# Fitting an antibody to a DUF6908 domain

The surface in question is mostly strands and loops, mixing acidic side chains with prolines, isoleucines and aromatic rings. It belongs to a DUF6908 domain-containing protein from Planctomycetaceae, and the binder is an antibody Fv. The structures here are modelled, so every effect on binding is a prediction too.

Target: MLSKLNKKAEKTFRVLLSDMKLHQSRIIDNSETFMKVHVEVIGKHHKSYVVSVAHYFIQEGDMCCDPDMTFMVNDTGVYPLTFQQAIPPIYQEAARIEDDGVKYAAKLQRDLTRFANDWMSNIQSQQF

Starting design: VH: QVQLVESGGGVVQPGRSLRLSCAASGFTFKVYFDHWVRQTPDRGLEWVAIINSNGRSKFYADSVKGRFTISRDNYKNTLYLQMNSLRAEDTAVYFCARLVFDGFVGSLSEYWGQGTLVTVSS VL: DIQMTQSPSTLSASVGDRVTITCRASQSVSNWLAWYQQKPGKAPKLLIYKASNLETGVPSRFSGSGSGTEFTLTISGLQPDDFVTYYCLQSYKGSTFGQGTKVEIK

Predicted starting complex, target first:
Amino acid sequence: MLSKLNKKAEKTFRVLLSDMKLHQSRIIDNSETFMKVHVEVIGKHHKSYVVSVAHYFIQEGDMCCDPDMTFMVNDTGVYPLTFQQAIPPIYQEAARIEDDGVKYAAKLQRDLTRFANDWMSNIQSQQF
Amino acid sequence: QVQLVESGGGVVQPGRSLRLSCAASGFTFKVYFDHWVRQTPDRGLEWVAIINSNGRSKFYADSVKGRFTISRDNYKNTLYLQMNSLRAEDTAVYFCARLVFDGFVGSLSEYWGQGTLVTVSS
Amino acid sequence: DIQMTQSPSTLSASVGDRVTITCRASQSVSNWLAWYQQKPGKAPKLLIYKASNLETGVPSRFSGSGSGTEFTLTISGLQPDDFVTYYCLQSYKGSTFGQGTKVEIK
């Protein structure tokens, strides 16, 4: 079973997403001390959207993500798909949307969901 | 089947600019990291720059920071290296490379082009 | 950039020998260390990533160990094709190659 954000994390996520449409992006920057939150709707597959949520930082003139995660978003919930970071360069693909369904690595996808629940909690406290 | 092909090398004078291209074909995965690596006989391999598959994260070696720009065009499946303010020490064979991760089987694959020679001399 | 010091620069050995190549980092790179092999006129080939993981298709005579600042590539039972150049690469912060080790036939 594909894992989804808990109710509290989903609420925060949907505040970040707001009413954004495909290919729209925004930056949430309500704190002087905490990292900005970058949100972008990067794809659509049937009734689901693919949304990127990321922190980026500048290190010696280089733009680096820490992290950049993607999520499948629909009426039933918010489901982590991928995780990446720039330093060190890590990429994890826990789920992949295909024409006939979603293929996923169950343990990794649950681990990313646990991380994303905590991350949304941090964003909530830092930006709202 | 899968292939990376560099182009754009040549002989240029110091202070001039050159743009390298790396055309990718046959890849079915959308998740990877691309990088440029250069090599000389006396200094061996030197990593130059890396970019992620969506093009947002970039990182450069200190020796090229501020002078070189890595970029990609995902529609053309092409990686670029814009090299400005070229110096004699930039003379090298430039390779492009792609690190492909398969998150379901946990495997890593790395693909390299053939290299293109850049010579910077007065 | 993080400096990678590779030793030895040149190593003489015979077919069947066990050899060891070392890389030292100027600061911790955790386990983000790779080993590459390069034959003359060819692009580098990844052997080991994350200090100890063999790339697909790499013979088991190659092994890697270490973490933090000191790393070792070991080749157990050298074969004729192994008399080439080896590089380490840190990928913890950007990337930095070592200067290389040429393995030569004795």
């Amino acid at each position: 079973m594909l894992s989804k954000l808990n109710k509290k994390a989903e609420k925060t996520f949907r505040v970040l997403l707001s009413d954004m449409k495909l290919h729209q992006s925004r930056i949430i920057d309500n704190s002087e001390t905490f990292m900005k939150v970058h949100v972008e709707v990067i794809g659509k597959h049937h009734k689901s959207y693919v949304v990127s949520v990321a922190h980026y930082f500048i290190q010696e003139g280089d733009m680096c993500c820490d992290p950049d995660m993607t999520f499948m978003v629909n009426d039933t919930g918010v489901y982590p798909l991928t995780f990446q970071q720039a330093i060190p360069p890590i990429y994890q693909e826990a789920a992949r949307i295909e024409d006939d369904g979603v293929k996923y690595a169950a343990k990794l996808q649950r681990d990313l969901t646990r991380f994303a629940n905590d991350w949304m909690s941090n964003i909530q406290s830092q930006q709202f | 089947q899968v292939q990376l092909v560099e182009s754009g090398g040549g002989v240029v004078q110091p202070g001039r600019s050159l743009r390298l291209s790396c055309a990718a074909s046959g890849f079915t995965f959308k998740v990877y990291f691309d990088h440029w690596v250069r090599q000389t006989p006396d200094r061996g391999l030197e990593w130059v720059a890396i970019i992620n598959s969506n093009g947002r994260s970039k990182f450069y070696a200190d020796s090229v920071k501020g002078r070189f720009t890595i970029s990609r065009d995902n529609y053309k499946n092409t990686l670029y290296l814009q090299m400005n303010s070229l110096r004699a020490e930039d003379t090298a064979v430039y390779f492009c490379a792609r690190l492909v991760f398969d998150g379901f089987v946990g495997s890593l694959s790395e693909y390299w082009g053939q290299g293109t020679l850049v010579t910077v001399s007065s | 950039d993080i400096q990678m010091t590779q030793s030895p620069s040149t190593l003489s050995a015979s077919v069947g020998d066990r050899v060891t190549i070392t890389c030292r980092a100027s600061q911790s790179v955790s386990n983000w260390l790779a080993w590459y092999q390069q034959k003359p006129g060819k692009a580098p080939k990844l052997l080991i990533y994350k200090a100890s993981n063999l790339e697909t298709g790499v013979p088991s005579r190659f092994s890697g160990s270490g973490s933090g600042t000191e790393f070792t590539l070991t080749i157990s039972g050298l074969q004729p094709d192994d008399f080439v150049t080896y590089y380490c690469l840190q990928s913890y912060k950007g990337s930095t190659f070592g200067q290389g080790t040429k393995v030569e036939i004795k």

Numbering runs sequentially along each chain. Each design builds on the best design so far.

## The CDR3 loops and their neighbours

Problem: The starting design has no reliable pose to read contacts from. Would heavy-chain V31A, D102E and G106H tighten or loosen its grip?

Solution: Tighten it greatly, the prediction says, and all are kept. Heavy-chain A31 rests on target Y91, H106 grazes target L108, and E102 finds no steady partner. No single change can claim the credit.

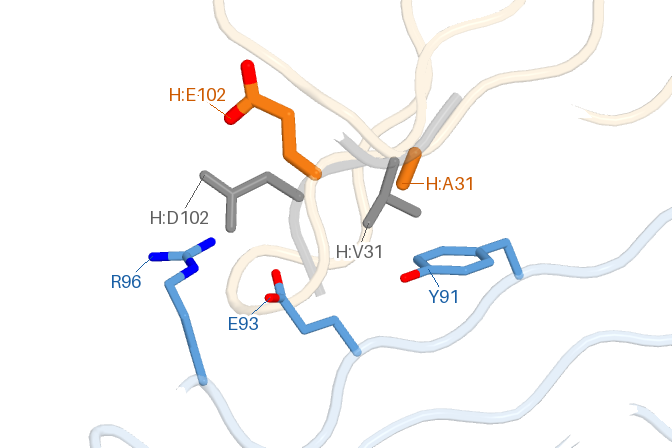
Heavy-chain V31A and D102E near target Y91, E93 and R96, with old side chains gray, new ones orange and target residues blue. Each close-up shows one of several predicted models, with close polar atoms joined by dashes; the text counts only contacts that most of the models share.

Problem: Light-chain Y92 grazes target I87 and P88. Could Y92G give a tighter hold?

Solution: Yes, a much tighter predicted hold, and the change stays. Glycine grazes the same residues, while heavy-chain W47 gains target I87, heavy-chain Y60 gains target Q59, and heavy-chain K65 leaves target E60. Removing the ring may let the binder settle closer.

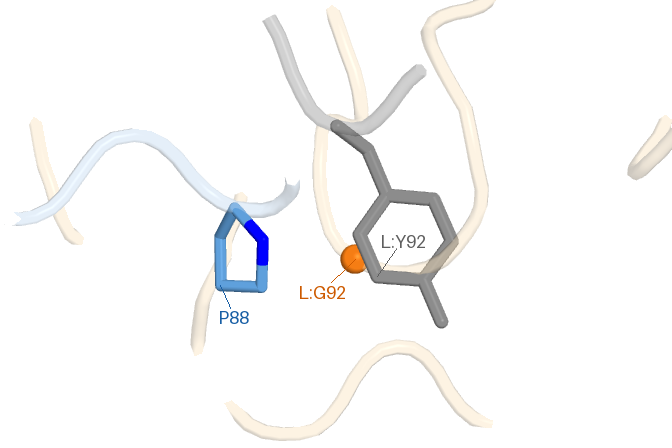
Light-chain Y92G beside target P88.

Problem: Heavy-chain V105 has no steady target contact. Briefly: V105D and binding?

Solution: No clear effect is predicted, so valine stays. Contacts shuffle elsewhere, but aspartate also finds no partner, probably explaining the indifference.

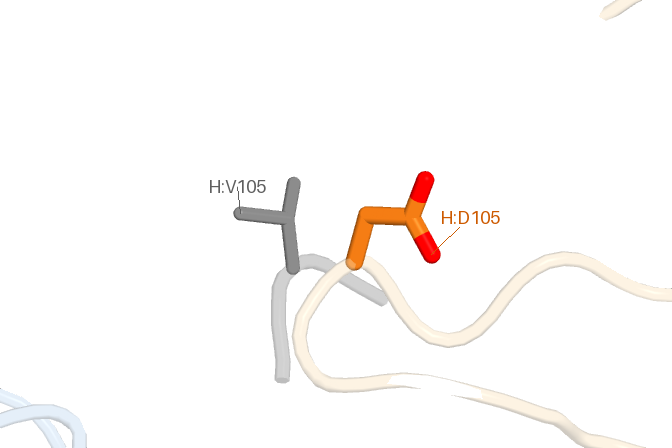
Heavy-chain V105D, with no target residue near enough to draw.

## CDR-H2 and the acidic strand

Problem: Heavy-chain S57 hydrogen-bonds to target D66, heavy-chain F101 packs against target I90 and Y91, and light-chain S91 brushes target I87 to P89. Predict how heavy-chain S57V and F101L with light-chain S91N affect complex formation.

Solution: It is predicted to be strongly disfavoured, with no reliable pose. Losing the hydroxyl or the ring could each contribute.

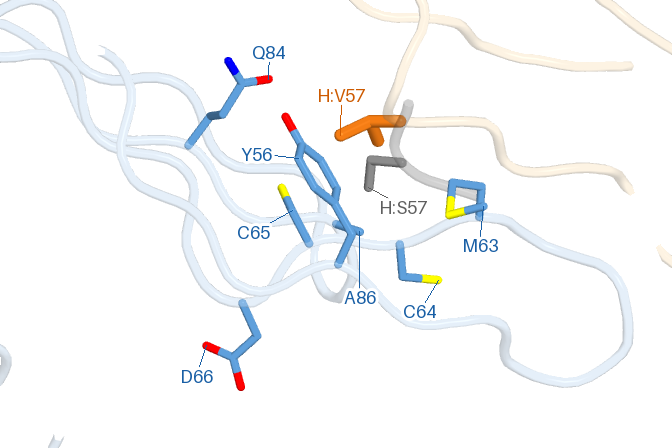
Heavy-chain S57V near target C65, D66 and Q84.

Problem: Heavy-chain R56 forms a salt bridge with target E40 and pairs backbones with target C65, next to the serine that bonds to target D66. Does heavy-chain R56F with S57H retain less affinity than the best design so far?

Solution: Yes, far less by prediction. The phenylalanine lies against target H38, Y56, M63 and C65, and the histidine against target C65, Q84 and A86. This packing apparently cannot replace the lost polar bonds.

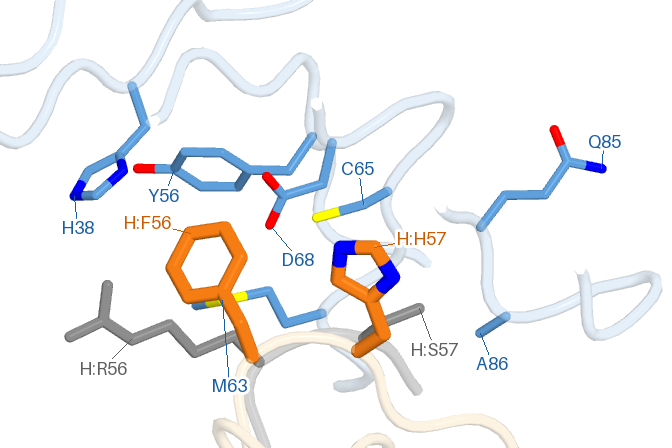
Heavy-chain R56F and S57H among target H38, Y56, M63, C65 and A86.

Problem: Heavy-chain F104 covers target E93 to R96, K103 and Y104, light-chain W32 meets target P88 and I90, and heavy-chain S57 holds target D66. Would heavy-chain S57H and F104V with light-chain W32F tighten or loosen the grip?

Solution: Loosen it sharply in the model, leaving no dependable pose. Smaller side chains may leave gaps, but the serine change confounds that reading.

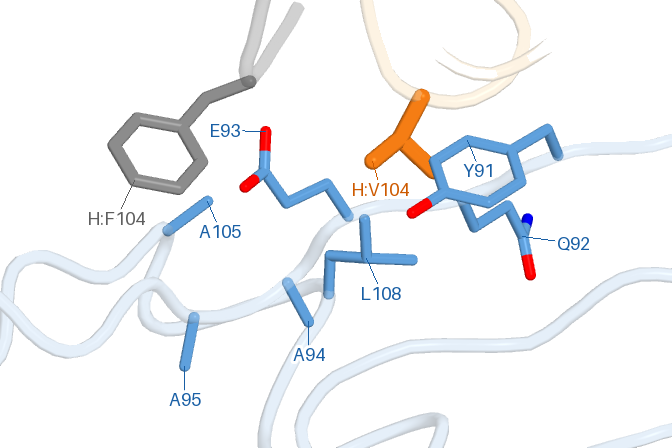
Heavy-chain F104V, overlaid on the earlier pose, near target E93, A94 and A95.

Problem: Heavy-chain R56 and K58 form salt bridges with target E40 and D62 respectively, and heavy-chain F104 covers the patch around target A95. Could R56L, K58Y and F104W give a tighter hold?

Solution: No, the computed hold is much looser. Tryptophan keeps the same partners, leucine only grazes target M63, and tyrosine lies on target D62 and M63. The vanished salt bridges are the likelier cause.

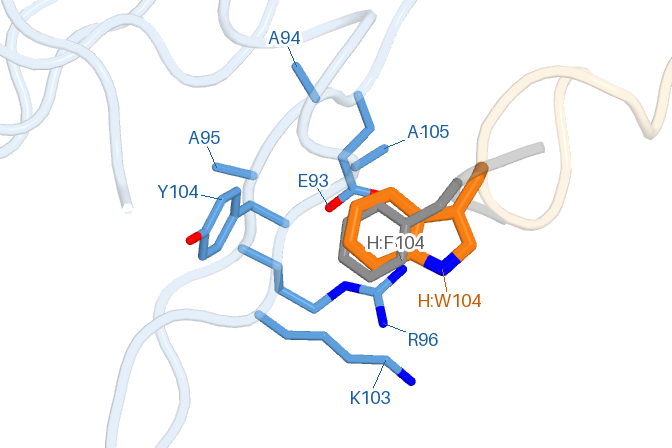
Heavy-chain F104W against target E93 to R96, K103 and Y104.

Problem: Heavy-chain S57 both packs against and hydrogen-bonds to target D66. Briefly: S57H alone and binding?

Solution: It badly impairs predicted binding, and no trustworthy pose emerges. Histidine can form hydrogen bonds but is probably too bulky here. This change alone could account for both earlier losses that included it.

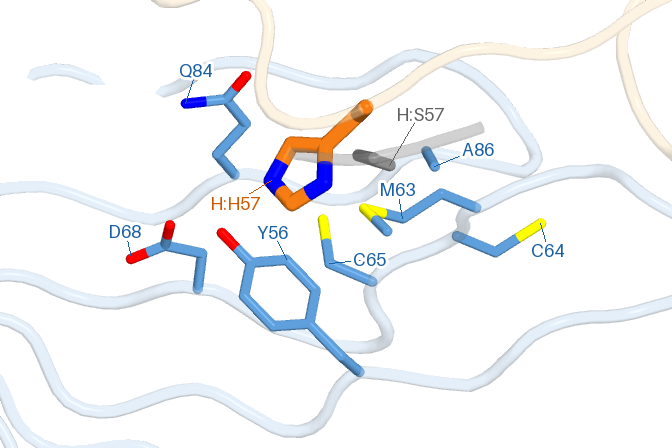
Heavy-chain S57H near target C65, D68 and Q84.

Problem: Heavy-chain F59 sits against target F57, D66, A86 and I87. Light-chain W32 meets target P88 and I90, and light-chain G94 brushes target I87. Predict how heavy-chain F59L with light-chain W32Y and G94R affects complex formation.

Solution: It is predicted to be disfavoured. The arginine gains salt bridges with target E60 and D62, and the tyrosine keeps the old partners. The leucine, however, loses target F57, D66 and A86 while picking up D62 and C64. New charge pairs may not repay the lost aromatic packing.

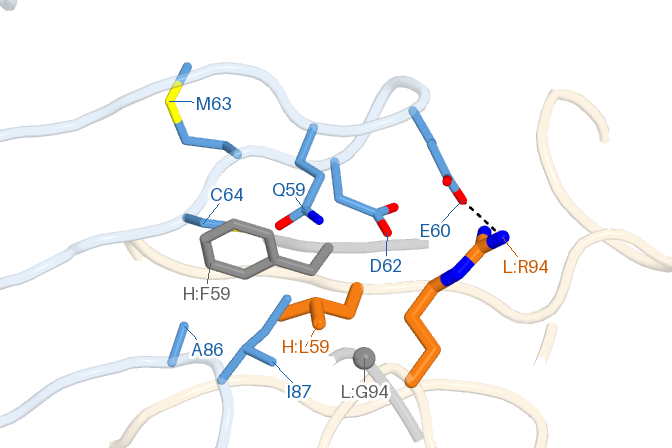
Heavy-chain F59L and light-chain G94R near target E60, D62, C64 and I87.

## Around the proline loop

Problem: Heavy-chain F33 rests on target Q85, A86, P89 and I90, heavy-chain F101 on target I90 and Y91, and light-chain K93 grazes target I87. Does heavy-chain F33V and F101R with light-chain K93I retain less affinity?

Solution: Yes, much less is expected. The pose shifts, valine only brushes target Q84, arginine keeps just target Y91, and isoleucine still grazes target I87. The rings probably help seat this greasy loop.

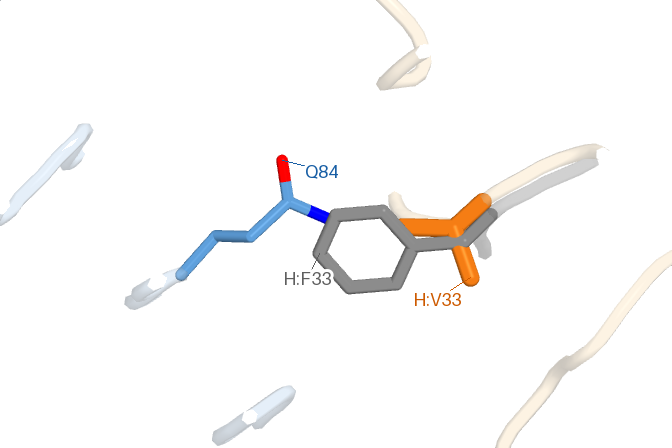
Heavy-chain F33V near target Q84, with the old binder overlaid on the new pose.

Problem: Heavy-chain S57 offers its hydroxyl to target D66. Would S57L tighten or loosen the grip?

Solution: Loosen it greatly, by prediction. Leucine packs on target C65, Q85 and A86 instead, and heavy-chain R56 loses its backbone bond to target C65. As with histidine, extra bulk seems to disturb the fit.

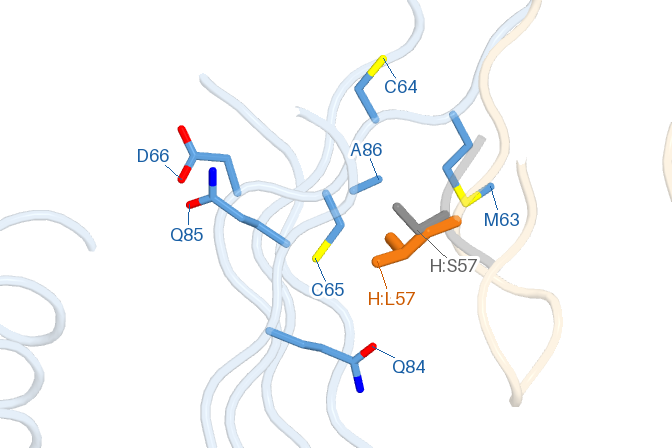
Heavy-chain S57L near target C65, D66, Q85 and A86.

Problem: Heavy-chain F33 and F101 together cover target Q85, A86 and P89 to Y91. Could F33D and F101L give a tighter hold?

Solution: No, the modelled hold is far looser, without a reliable pose. A charge against this largely nonpolar surface is plausibly costly, though the smaller leucine may matter too.

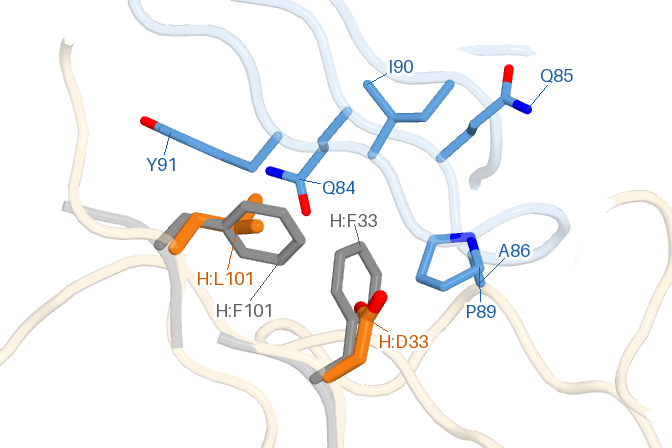
Heavy-chain F33D and F101L, overlaid on the earlier pose, near target A86, P89, I90 and Y91.

Problem: Heavy-chain I50 touches target A86, which heavy-chain F33 also covers. Briefly: F33G with I50V and binding?

Solution: Predicted binding suffers severely, and the pose becomes uncertain. Trimming both side chains probably leaves a hollow.

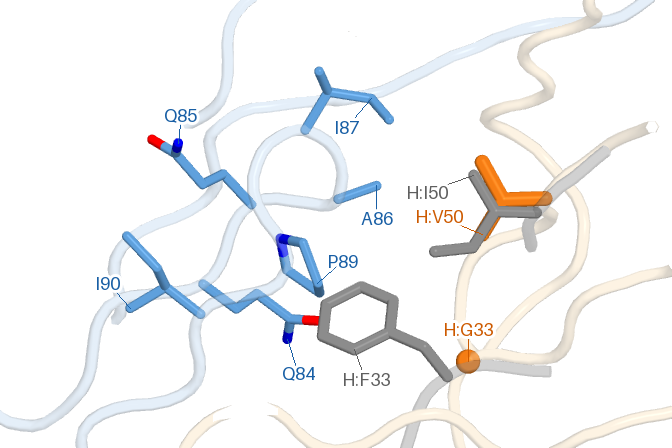
Heavy-chain F33G and I50V, overlaid on the earlier pose, near target Q85, A86 and P89.

Problem: Neither heavy-chain F29 nor light-chain S95 steadily touches the target. Predict how heavy-chain F29S with light-chain S95F affects complex formation.

Solution: It is predicted to be favoured, and both changes are kept. The new ring packs against target I87 and P89, light-chain S91 settles on target P89, and heavy-chain W47 leaves target I87. Heavy-chain S29 still has no steady partner, so the ring is the likelier contributor, though neither change is tested alone.

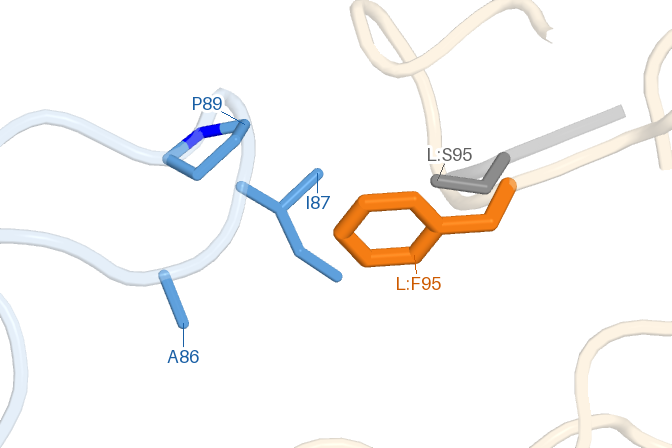
Light-chain S95F beside target A86, I87 and P89.

Problem: Heavy-chain Y32 brushes target Y91, and heavy-chain L99 packs on target P89. Does Y32L with L99I retain less affinity?

Solution: Yes, far less in the prediction. Isoleucine keeps target P89, but the new leucine has no steady contact and light-chain S91 slips off that proline. These small differences do not explain so large a drop.

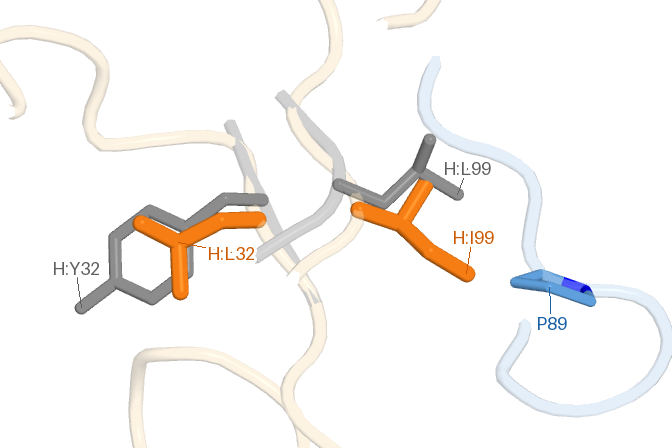
Heavy-chain L99I and Y32L, with target P89.

Problem: Heavy-chain I50 packs against target A86. Would I50P tighten or loosen the grip?

Solution: Loosen it considerably, the model suggests. Proline makes no steady contact, and heavy-chain R56 loses its backbone bond to target C65. Lacking a backbone NH, proline may distort the strand supporting CDR-H2.

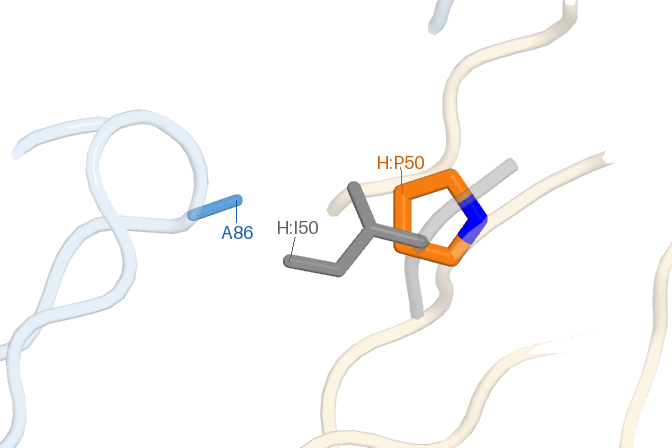
Heavy-chain I50P beside target A86.

## The whole interface

The best design overall carries heavy-chain F29S, V31A, D102E and G106H with light-chain Y92G and S95F. It has a confident modelled interface and is predicted to bind far better than the start.

Final design: VH: QVQLVESGGGVVQPGRSLRLSCAASGFTSKAYFDHWVRQTPDRGLEWVAIINSNGRSKFYADSVKGRFTISRDNYKNTLYLQMNSLRAEDTAVYFCARLVFEGFVHSLSEYWGQGTLVTVSS VL: DIQMTQSPSTLSASVGDRVTITCRASQSVSNWLAWYQQKPGKAPKLLIYKASNLETGVPSRFSGSGSGTEFTLTISGLQPDDFVTYYCLQSGKGFTFGQGTKVEIK

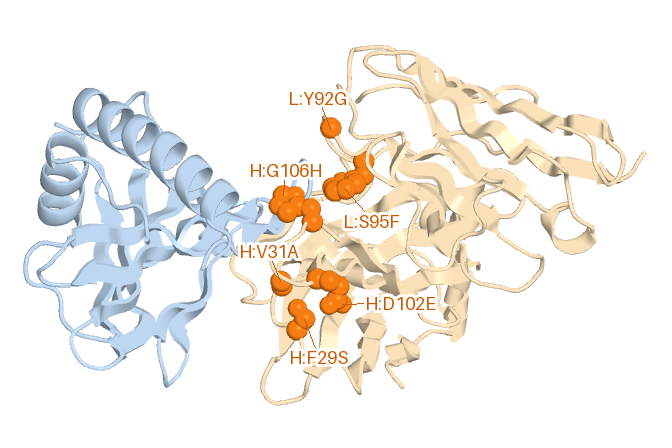
The final complex, with the target pale blue, the binder pale orange and side chains that differ from the start as orange spheres.

The predictions favour hydrophobic cover for target A86 to Y91, supplied by heavy-chain F33, I50, F59, L99 and F101 and light-chain W32 and F95. Heavy-chain F104 extends that cover around target A95, while light-chain position 92 does better as glycine than as tyrosine.

On the acidic side, they favour a small hydrogen-bonding serine at heavy-chain 57 facing target D66, flanked by positive R56 and K58 for target E40 and D62.

The clearest things to avoid are bulk at heavy-chain 57 and proline at heavy-chain 50. Removing the CDR-H2 salt bridges or replacing the heavy-chain rings at 33, 59 and 101 also looks costly, though that evidence comes only from combined changes.